User: Which surface of the YdhG-like domain-containing protein from Corynebacterium flavescens does this nanobody design cover?

Target: MSTVDSYLEKFPEAHAARLSELRALIREELPKAQEEIKWSSPAYSTETILVTFAGFKKHFNVYFTPSTMQACAELLAEYKTGKSALSLDYDKPLPRALLTKLLAFRRAEYERDDIGWM

Starting nanobody: QVQLQESGGGLVQPGGSLRLSCAASGFPVYLASLGWFRQAPGKEREFVAASNSLLDKTNYADSVKGRFTISTDNAKNTVYLQMNSLNSGDTAVYYCAARVKFLRISEDPSAYEYWGQGTQVTVSS

In silico complex, binder last:
């Protein structure tokens, strides 16, 4: 059985530590979400996926819905983003305030408007 | 569902003060752009004030700057409009509005998805 613990073991110690900070923040902000591996990546779901993340060799991504990314575009102006991805450097401090706001918005858009994953 | 209910309107003398409240349900006010608009008889609905707590942004129509203050109480999920130094030009129905799909505040009424029923403010001449 694949777990987020086993997923993190595949990364260098410093990268796994940063991803563990992200994991802890997501679990703090989404206490009702189930943690699991979906499509080889950590995923956090209630009735729908709320957020996922994936580590890469030199950076990691946190994935939200396109609607969350668009709605929060002003908050994301200084960051590297795609349609559904926030790209972050392992070597920089985790932007906890930004991530907290994005997670709150994503949770609220599902609860308010039933916006599912993708 | 987002619902907005204004209260606090009434009759006031010129130079007086009034505080409007807008109780919100269905969404935390701190995750929305909140606006106040007003409509006088025979006129189009016009922008009064808007704020968004996440962006730490507030904006006011020129006609109310320095006299009106928009604020929020997140614990009560309520947005307020404190109106001071009222004059006859402030007589209107005041509407609370919420924009939940985008955080950027707007002076355009069409940007707001949810509206209250309005509360009458009358400044006696």
């Amino acid at each position: 059985m694949s777990t987020v613990d086993s997923y993190l073991e595949k990364f260098p110690e410093a990268h796994a530590a940063r991803l563990s900070e992200l994991r802890a923040l997501i679990r703090e902000e989404l206490p009702k979400a189930q943690e699991e591996i979906k499509w080889s990546s950590p995923a956090y779901s209630t009735e729908t996926i709320l957020v996922t993340f994936a580590g890469f060799k030199k950076h990691f991504n946190v994935y939200f819905t396109p609607s969350t990314m668009q709605a929060c575009a002003e908050l994301l102006a200084e960051y590297k983003t795609g349609k559904s991805a926030l790209s972050l450097d392992y070597d920089k401090p985790l932007p906890r305030a930004l991530l907290t706001k994005l997670l709150a918005f994503r949770r609220a858009e599902y609860e308010r408007d039933d916006i599912g994953w993708m | 569902q987002v619902q907005l209910q204004e209260s606090g309107g009434g009759l006031v003398q010129p130079g007086g003060s009034l505080r409007l409240s807008c109780a919100a349900s269905g969404f935390p006010v701190y995750l929305a752009s909140l606006g106040w608009f007003r409509q006088a008889p025979g006129k189009e609905r016009e922008f009064v004030a808007a704020s968004n707590s996440l962006l730490d942004k507030t904006n006011y129509a020129d006609s109310v700057k320095g006299r009106f203050t928009i604020s929020t109480d997140n614990a009560k999920n309520t947005v307020y409009l404190q109106m001071n130094s009222l004059n006859s030009g402030d007589t209107a129905v005041y509407y609370c509005a919420a924009r939940v799909k985008f955080l950027r505040i707007s002076e355009d009424p069409s940007a707001y998805e949810y509206w209250g029923q309005g509360t009458q403010v009358t400044v006696s001449s």

Advisor: The modelled site is a helical patch formed by two stretches of the target, Gln70 to Leu75 and Lys101 to Asp113, though the starting nanobody has no reliable pose. Every structure and binding verdict here is computed, with no experiment behind it. Numbering is sequential along each chain, without an antibody scheme.

User: Do binder edits Leu31→Phe in CDR1 and Leu54→Ile in CDR2 make it stick better? Neither leucine has known contacts.

Advisor: No, predicted binding is worse. This mutant also lacks a reliable pose, so contacts offer no explanation.

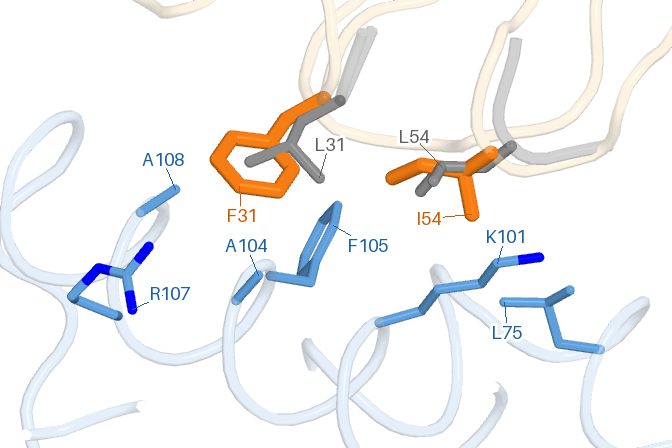
Leu31→Phe and Leu54→Ile near target Leu75, Lys101 and Ala104, with old side chains gray, new ones orange and target residues blue. These views use one predicted model apiece and draw its polar contacts as dashes; a bond that most other predictions lack is treated as absent in the text.

User: Is it true that Gly26→Glu and Phe27→Leu in CDR1, with Leu103→Ala in CDR3, bind more poorly than the start?

Advisor: Yes, the prediction is poorer. The binding mode remains unresolved, leaving the cause open.

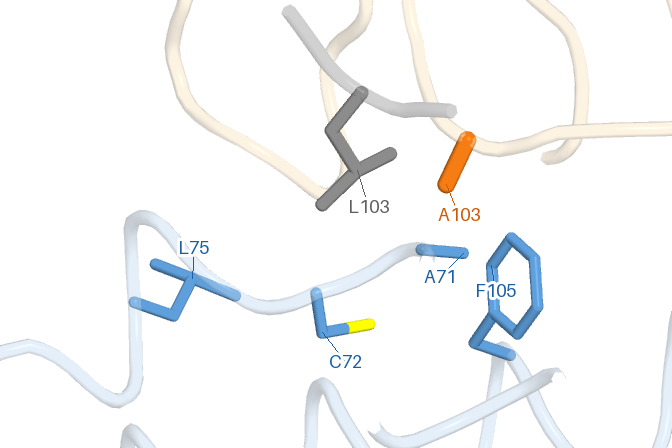
Leu103→Ala with target Ala71, Cys72, Leu75 and Phe105.

User: What does Phe27→Leu do to affinity when paired with Arg104→Trp in CDR3?

Advisor: The pair reduces predicted affinity. It trades a positive charge for a bulky ring, but there is no dependable interface on which to judge that.

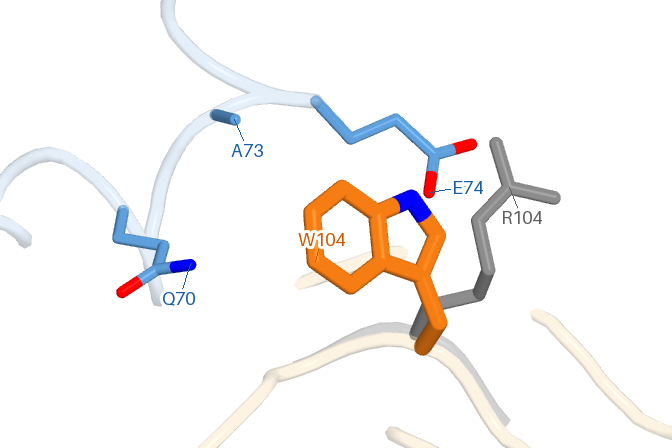
Arg104→Trp with target Gln70, Ala73 and Glu74.

User: Could Leu31→Tyr with Leu103→Asp weaken the interaction?

Advisor: Yes, it is expected to. Both leucines become more polar, though with the placement uncertain I cannot blame either edit.

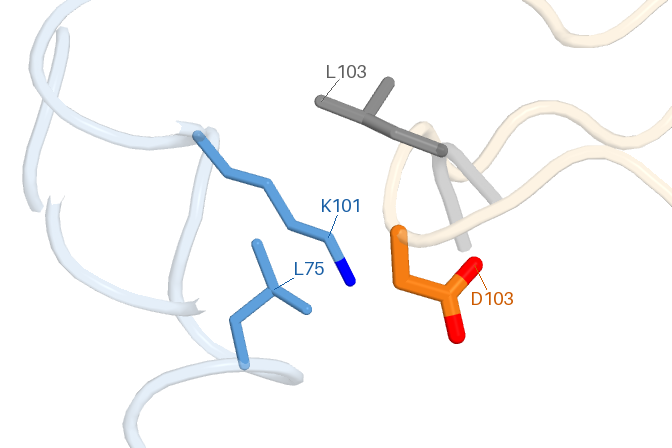
Leu103→Asp with target Leu75 and Lys101, the old binder laid onto the new pose.

User: Is binding better after the CDR3 edits Lys101→Gly and Arg104→Lys, or not?

Advisor: It is computed to be worse. Glycine may loosen the loop, but again no trustworthy pose exists to check.

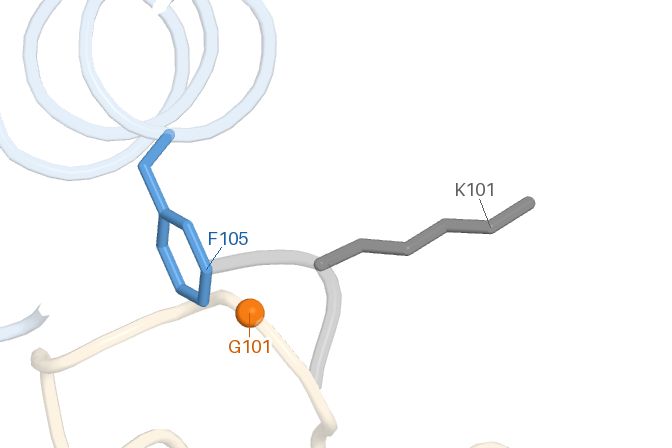
Binder Lys101→Gly with target Phe105, the old binder laid onto the new pose.

User: Can Gly26→Tyr, Phe102→Asp and Leu103→Asn be regarded as beneficial?

Advisor: No, they are predicted to be detrimental. CDR3 gives up two hydrophobic side chains and still finds no definite placement. The start remains the running best.

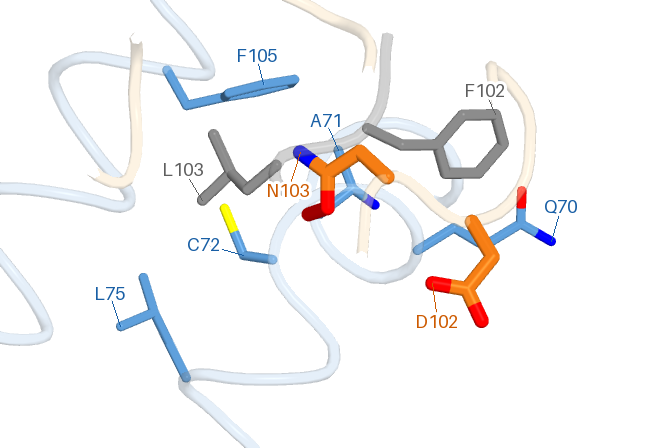
Leu103→Asn and Phe102→Asp with target Gln70, Ala71, Cys72, Leu75 and Phe105.

User: Do Leu54→Met and Phe102→Tyr make the binder stick better? Neither old residue has an established partner.

Advisor: Yes, predicted binding improves, and a credible pose appears. Binder Met54 lies against target Lys101, with a backbone hydrogen bond between them, while binder Tyr102 rests on target Gln70. Flexible methionine may fit along the lysine's hydrocarbon stem, and tyrosine may suit a polar neighbour, but their contributions cannot be separated. Both edits enter the running best.

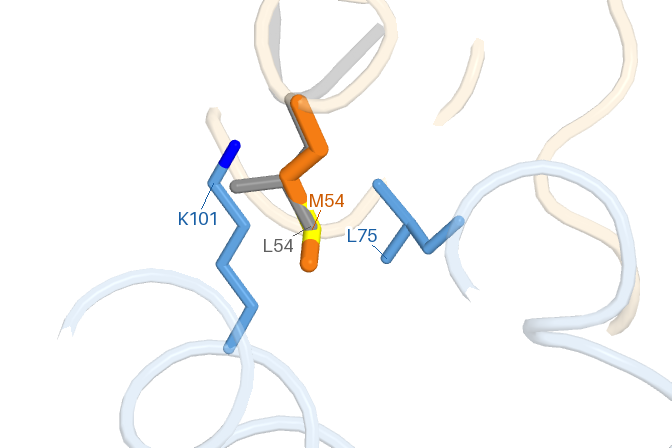
Leu54→Met with target Leu75 and Lys101.

User: Binder Leu55 touches target Glu74 and Leu75, binder Val100 touches target Arg112, and binder Tyr102 touches target Gln70. Do Leu55→Ser, Val100→Ala and Tyr102→His bind more poorly than the running best?

Advisor: Yes, far more poorly in the prediction, and the pose becomes unreliable. All three side chains shrink, so lost packing is a plausible cause, though no single edit is implicated.

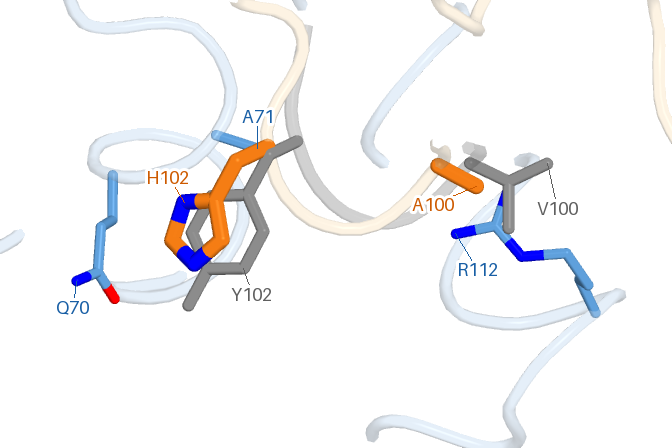
Val100→Ala and Tyr102→His with target Gln70, Ala71 and Arg112.

User: In CDR1, Tyr30 grazes target Arg107 and Leu31 sits against target Ala104. What do Tyr30→Glu and Leu31→Trp do to affinity?

Advisor: They reduce predicted affinity sharply, leaving no convincing pose. Glutamate could in principle pair with the arginine, but nothing shows that it does. Tryptophan may fit poorly where leucine sits close to the helix.

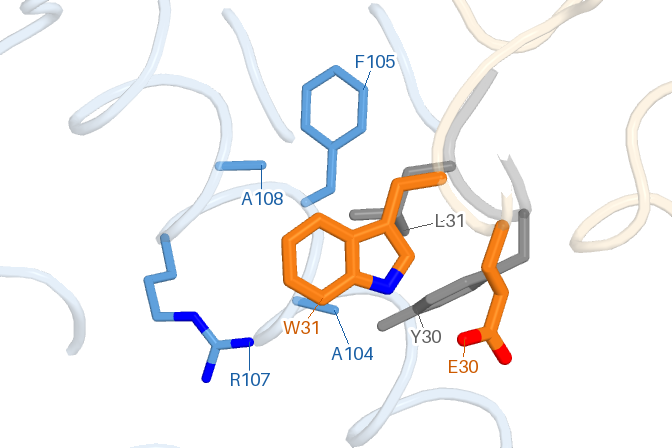
Leu31→Trp and Tyr30→Glu with target Ala104, Phe105, Arg107 and Ala108.

User: Binder Tyr102 rests on target Gln70. Binder Leu103 contacts target Cys72 and Phe105 and shares a backbone-to-backbone hydrogen bond with target Ala71. Could Tyr102→His with Leu103→Thr weaken the interaction?

Advisor: Unlikely; the pair is predicted to strengthen it. His102 now lies against target Ala71. Thr103 keeps leucine's contacts and adds a hydrogen bond to that alanine's backbone, while the unedited binder Arg104 gains a salt bridge to target Glu74. The smaller residues may let the loop settle into these polar contacts. Both edits join the running best, so histidine's earlier poor showing probably reflects the edits accompanying it.

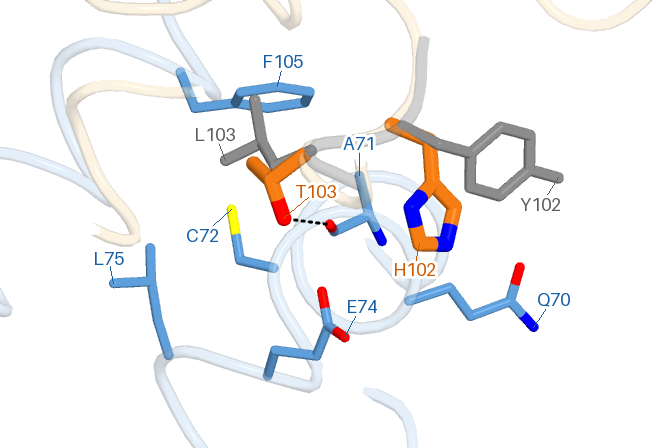
Leu103→Thr and Tyr102→His with target Gln70, Ala71, Cys72, Glu74 and Phe105.

User: Binder Leu31 contacts target Ala104, and Tyr114 in CDR3 just brushes target Asp113. Is binding better after Leu31→Ile and Tyr114→Trp, or not?

Advisor: It is predicted to be much worse, with no dependable pose. Isoleucine matches leucine's size but branches nearer the backbone, so shape may matter at 31. The larger ring at 114 could equally be responsible.

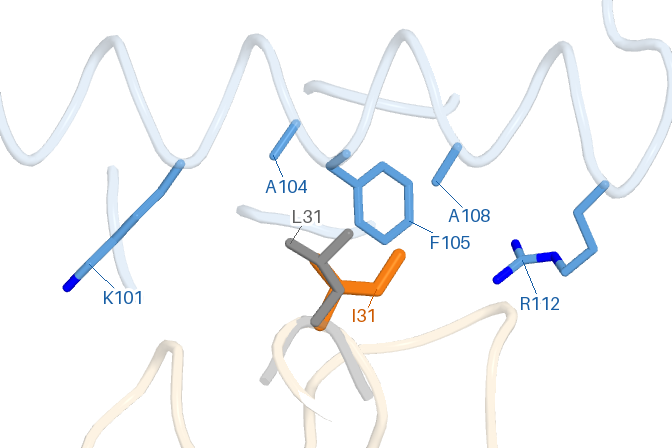
Leu31→Ile with target Lys101, Ala104, Phe105, Ala108 and Arg112.

User: Binder Leu55 covers target Glu74 and Leu75, and binder Arg104 lies against that glutamate and forms a salt bridge with it. Can Leu55→Asn and Arg104→Glu be regarded as beneficial?

Advisor: No, they are detrimental in the model. The nanobody adopts a different pose, in which neither new residue keeps a consistent contact. Glutamate would probably repel target Glu74, and asparagine is a poor substitute for leucine's hydrophobic surface.

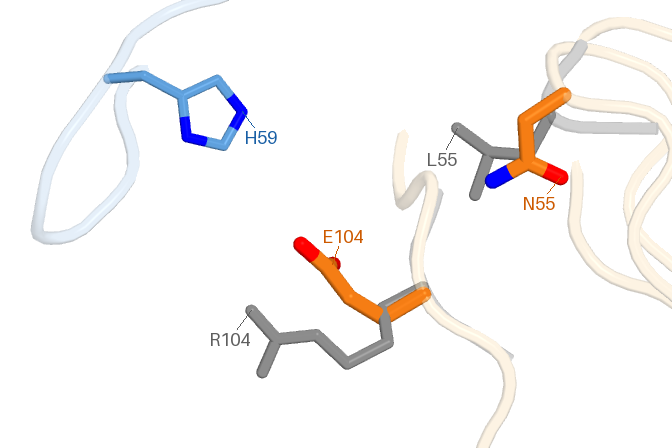
Leu55→Asn and Arg104→Glu with target His59, the old binder laid onto the new pose.

User: Binder Leu31 meets target Ala104, while binder Thr103 hydrogen bonds to target Ala71 and contacts target Cys72 and Phe105. Do Leu31→Glu and Thr103→Ser make it stick better?

Advisor: No, predicted binding falls steeply and the placement becomes uncertain. Serine keeps the hydroxyl but drops a methyl group, and glutamate brings charge to a nonpolar contact. Either could undermine the packing.

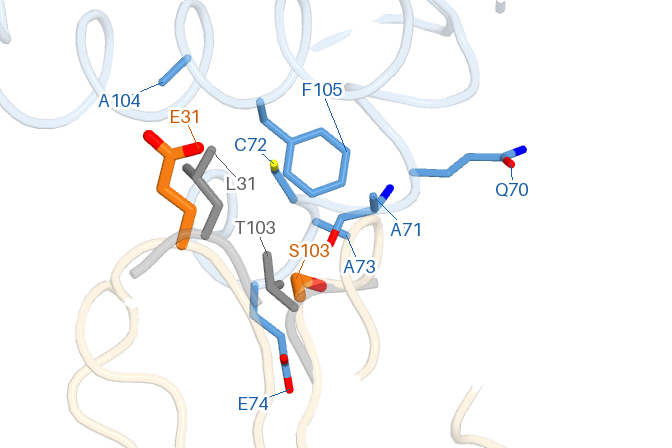
Thr103→Ser and Leu31→Glu with target Ala71, Cys72, Ala104 and Phe105, the mutant laid onto the earlier design's pose.

User: Pro28 in CDR1 has no lasting contact, binder Val100 leans on target Arg112, and binder Thr103 sits by target Ala71, Cys72 and Phe105. Is it true that Pro28→Ser, Val100→Thr and Thr103→Leu bind more poorly than the running best?

Advisor: No, this mutant is predicted to bind more strongly. Thr100, shaped much like valine, still leans on target Arg112 and adds two hydrogen bonds to it, one involving backbone. Leu103 gives up threonine's extra hydrogen bond, keeps the backbone link to target Ala71, and reaches target Leu75 as well as Cys72 and Phe105. Ser28 makes no consistent contact. The added bonds and broader packing plausibly explain the gain, and all three edits are carried forward.

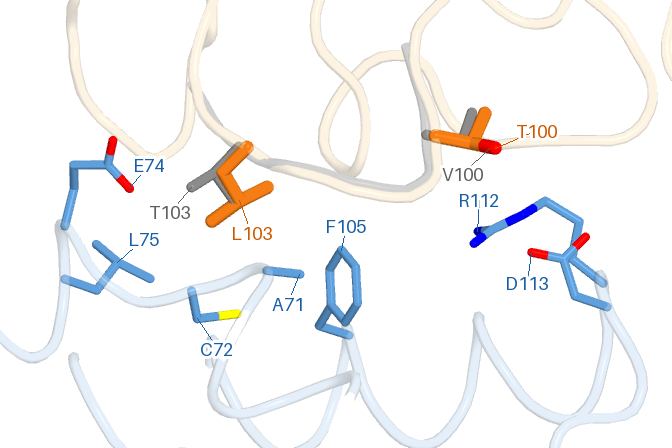
Thr103→Leu and Val100→Thr with target Ala71, Cys72, Leu75, Phe105 and Arg112.

User: Asp56 in CDR2 has no stable partner. Binder His102 rests on target Ala71 and now hydrogen bonds to the backbone of target Gln70. What do Asp56→Glu and His102→Tyr do to affinity?

Advisor: They reduce predicted affinity. Glu56 finds no steady partner either, and Tyr102 only skims target Gln70 and Ala71. Binder Lys57 gains a salt bridge to target Glu74, but binder Thr100 loses a hydrogen bond to target Arg112. The longer tyrosine may seat CDR3 less well, though the edit at 56 could contribute.

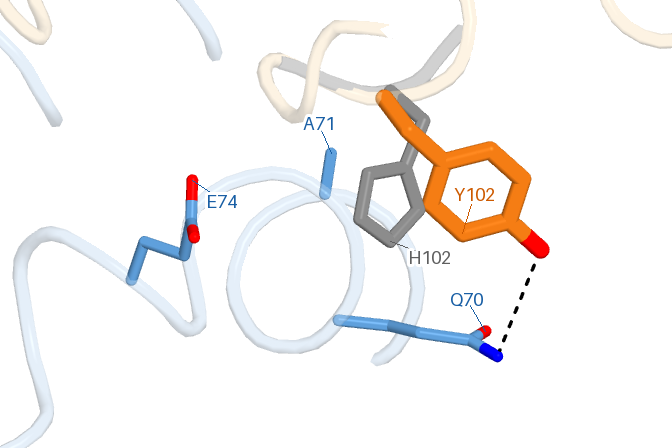
His102→Tyr with target Gln70, Ala71 and Glu74.

User: Which design is best overall, and what does this target want from a binder?

Advisor: The best carries Pro28→Ser, Leu54→Met, Val100→Thr and Phe102→His relative to the start, with Leu103 restored. It is predicted to bind far better than the start, although confidence in its interface is only moderate.

Final nanobody: QVQLQESGGGLVQPGGSLRLSCAASGFSVYLASLGWFRQAPGKEREFVAASNSMLDKTNYADSVKGRFTISTDNAKNTVYLQMNSLNSGDTAVYYCAARTKHLRISEDPSAYEYWGQGTQVTVSS

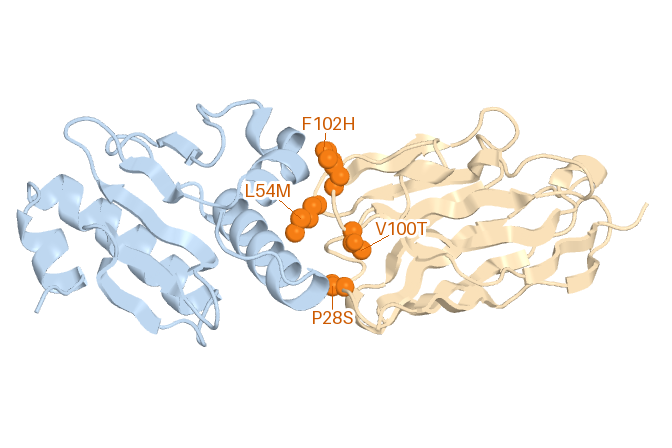
The whole final complex, with the target pale blue, the binder pale orange and side chains that differ from the start as orange spheres.

The predictions favor hydrophobic side chains at the centre of the patch: binder Leu103 on target Cys72, Leu75 and Phe105, binder Leu55 on target Glu74 and Leu75, and binder Leu31 on target Ala104. Threonine is also workable at 103, and both it and leucine keep the backbone bond to target Ala71.

Around these, they favor flexible binder Met54 along target Lys101, a small hydroxyl-bearing residue at binder 100 for target Arg112, compact polar binder His102 by target Gln70 and Ala71, and positive binder Arg104 opposite target Glu74.

They disfavor replacing binder Leu31, putting small polar residues at 55, using alanine, serine, aspartate or asparagine at 103, and exchanging binder Arg104. Every mutant combines several edits, so each of these preferences remains an inference.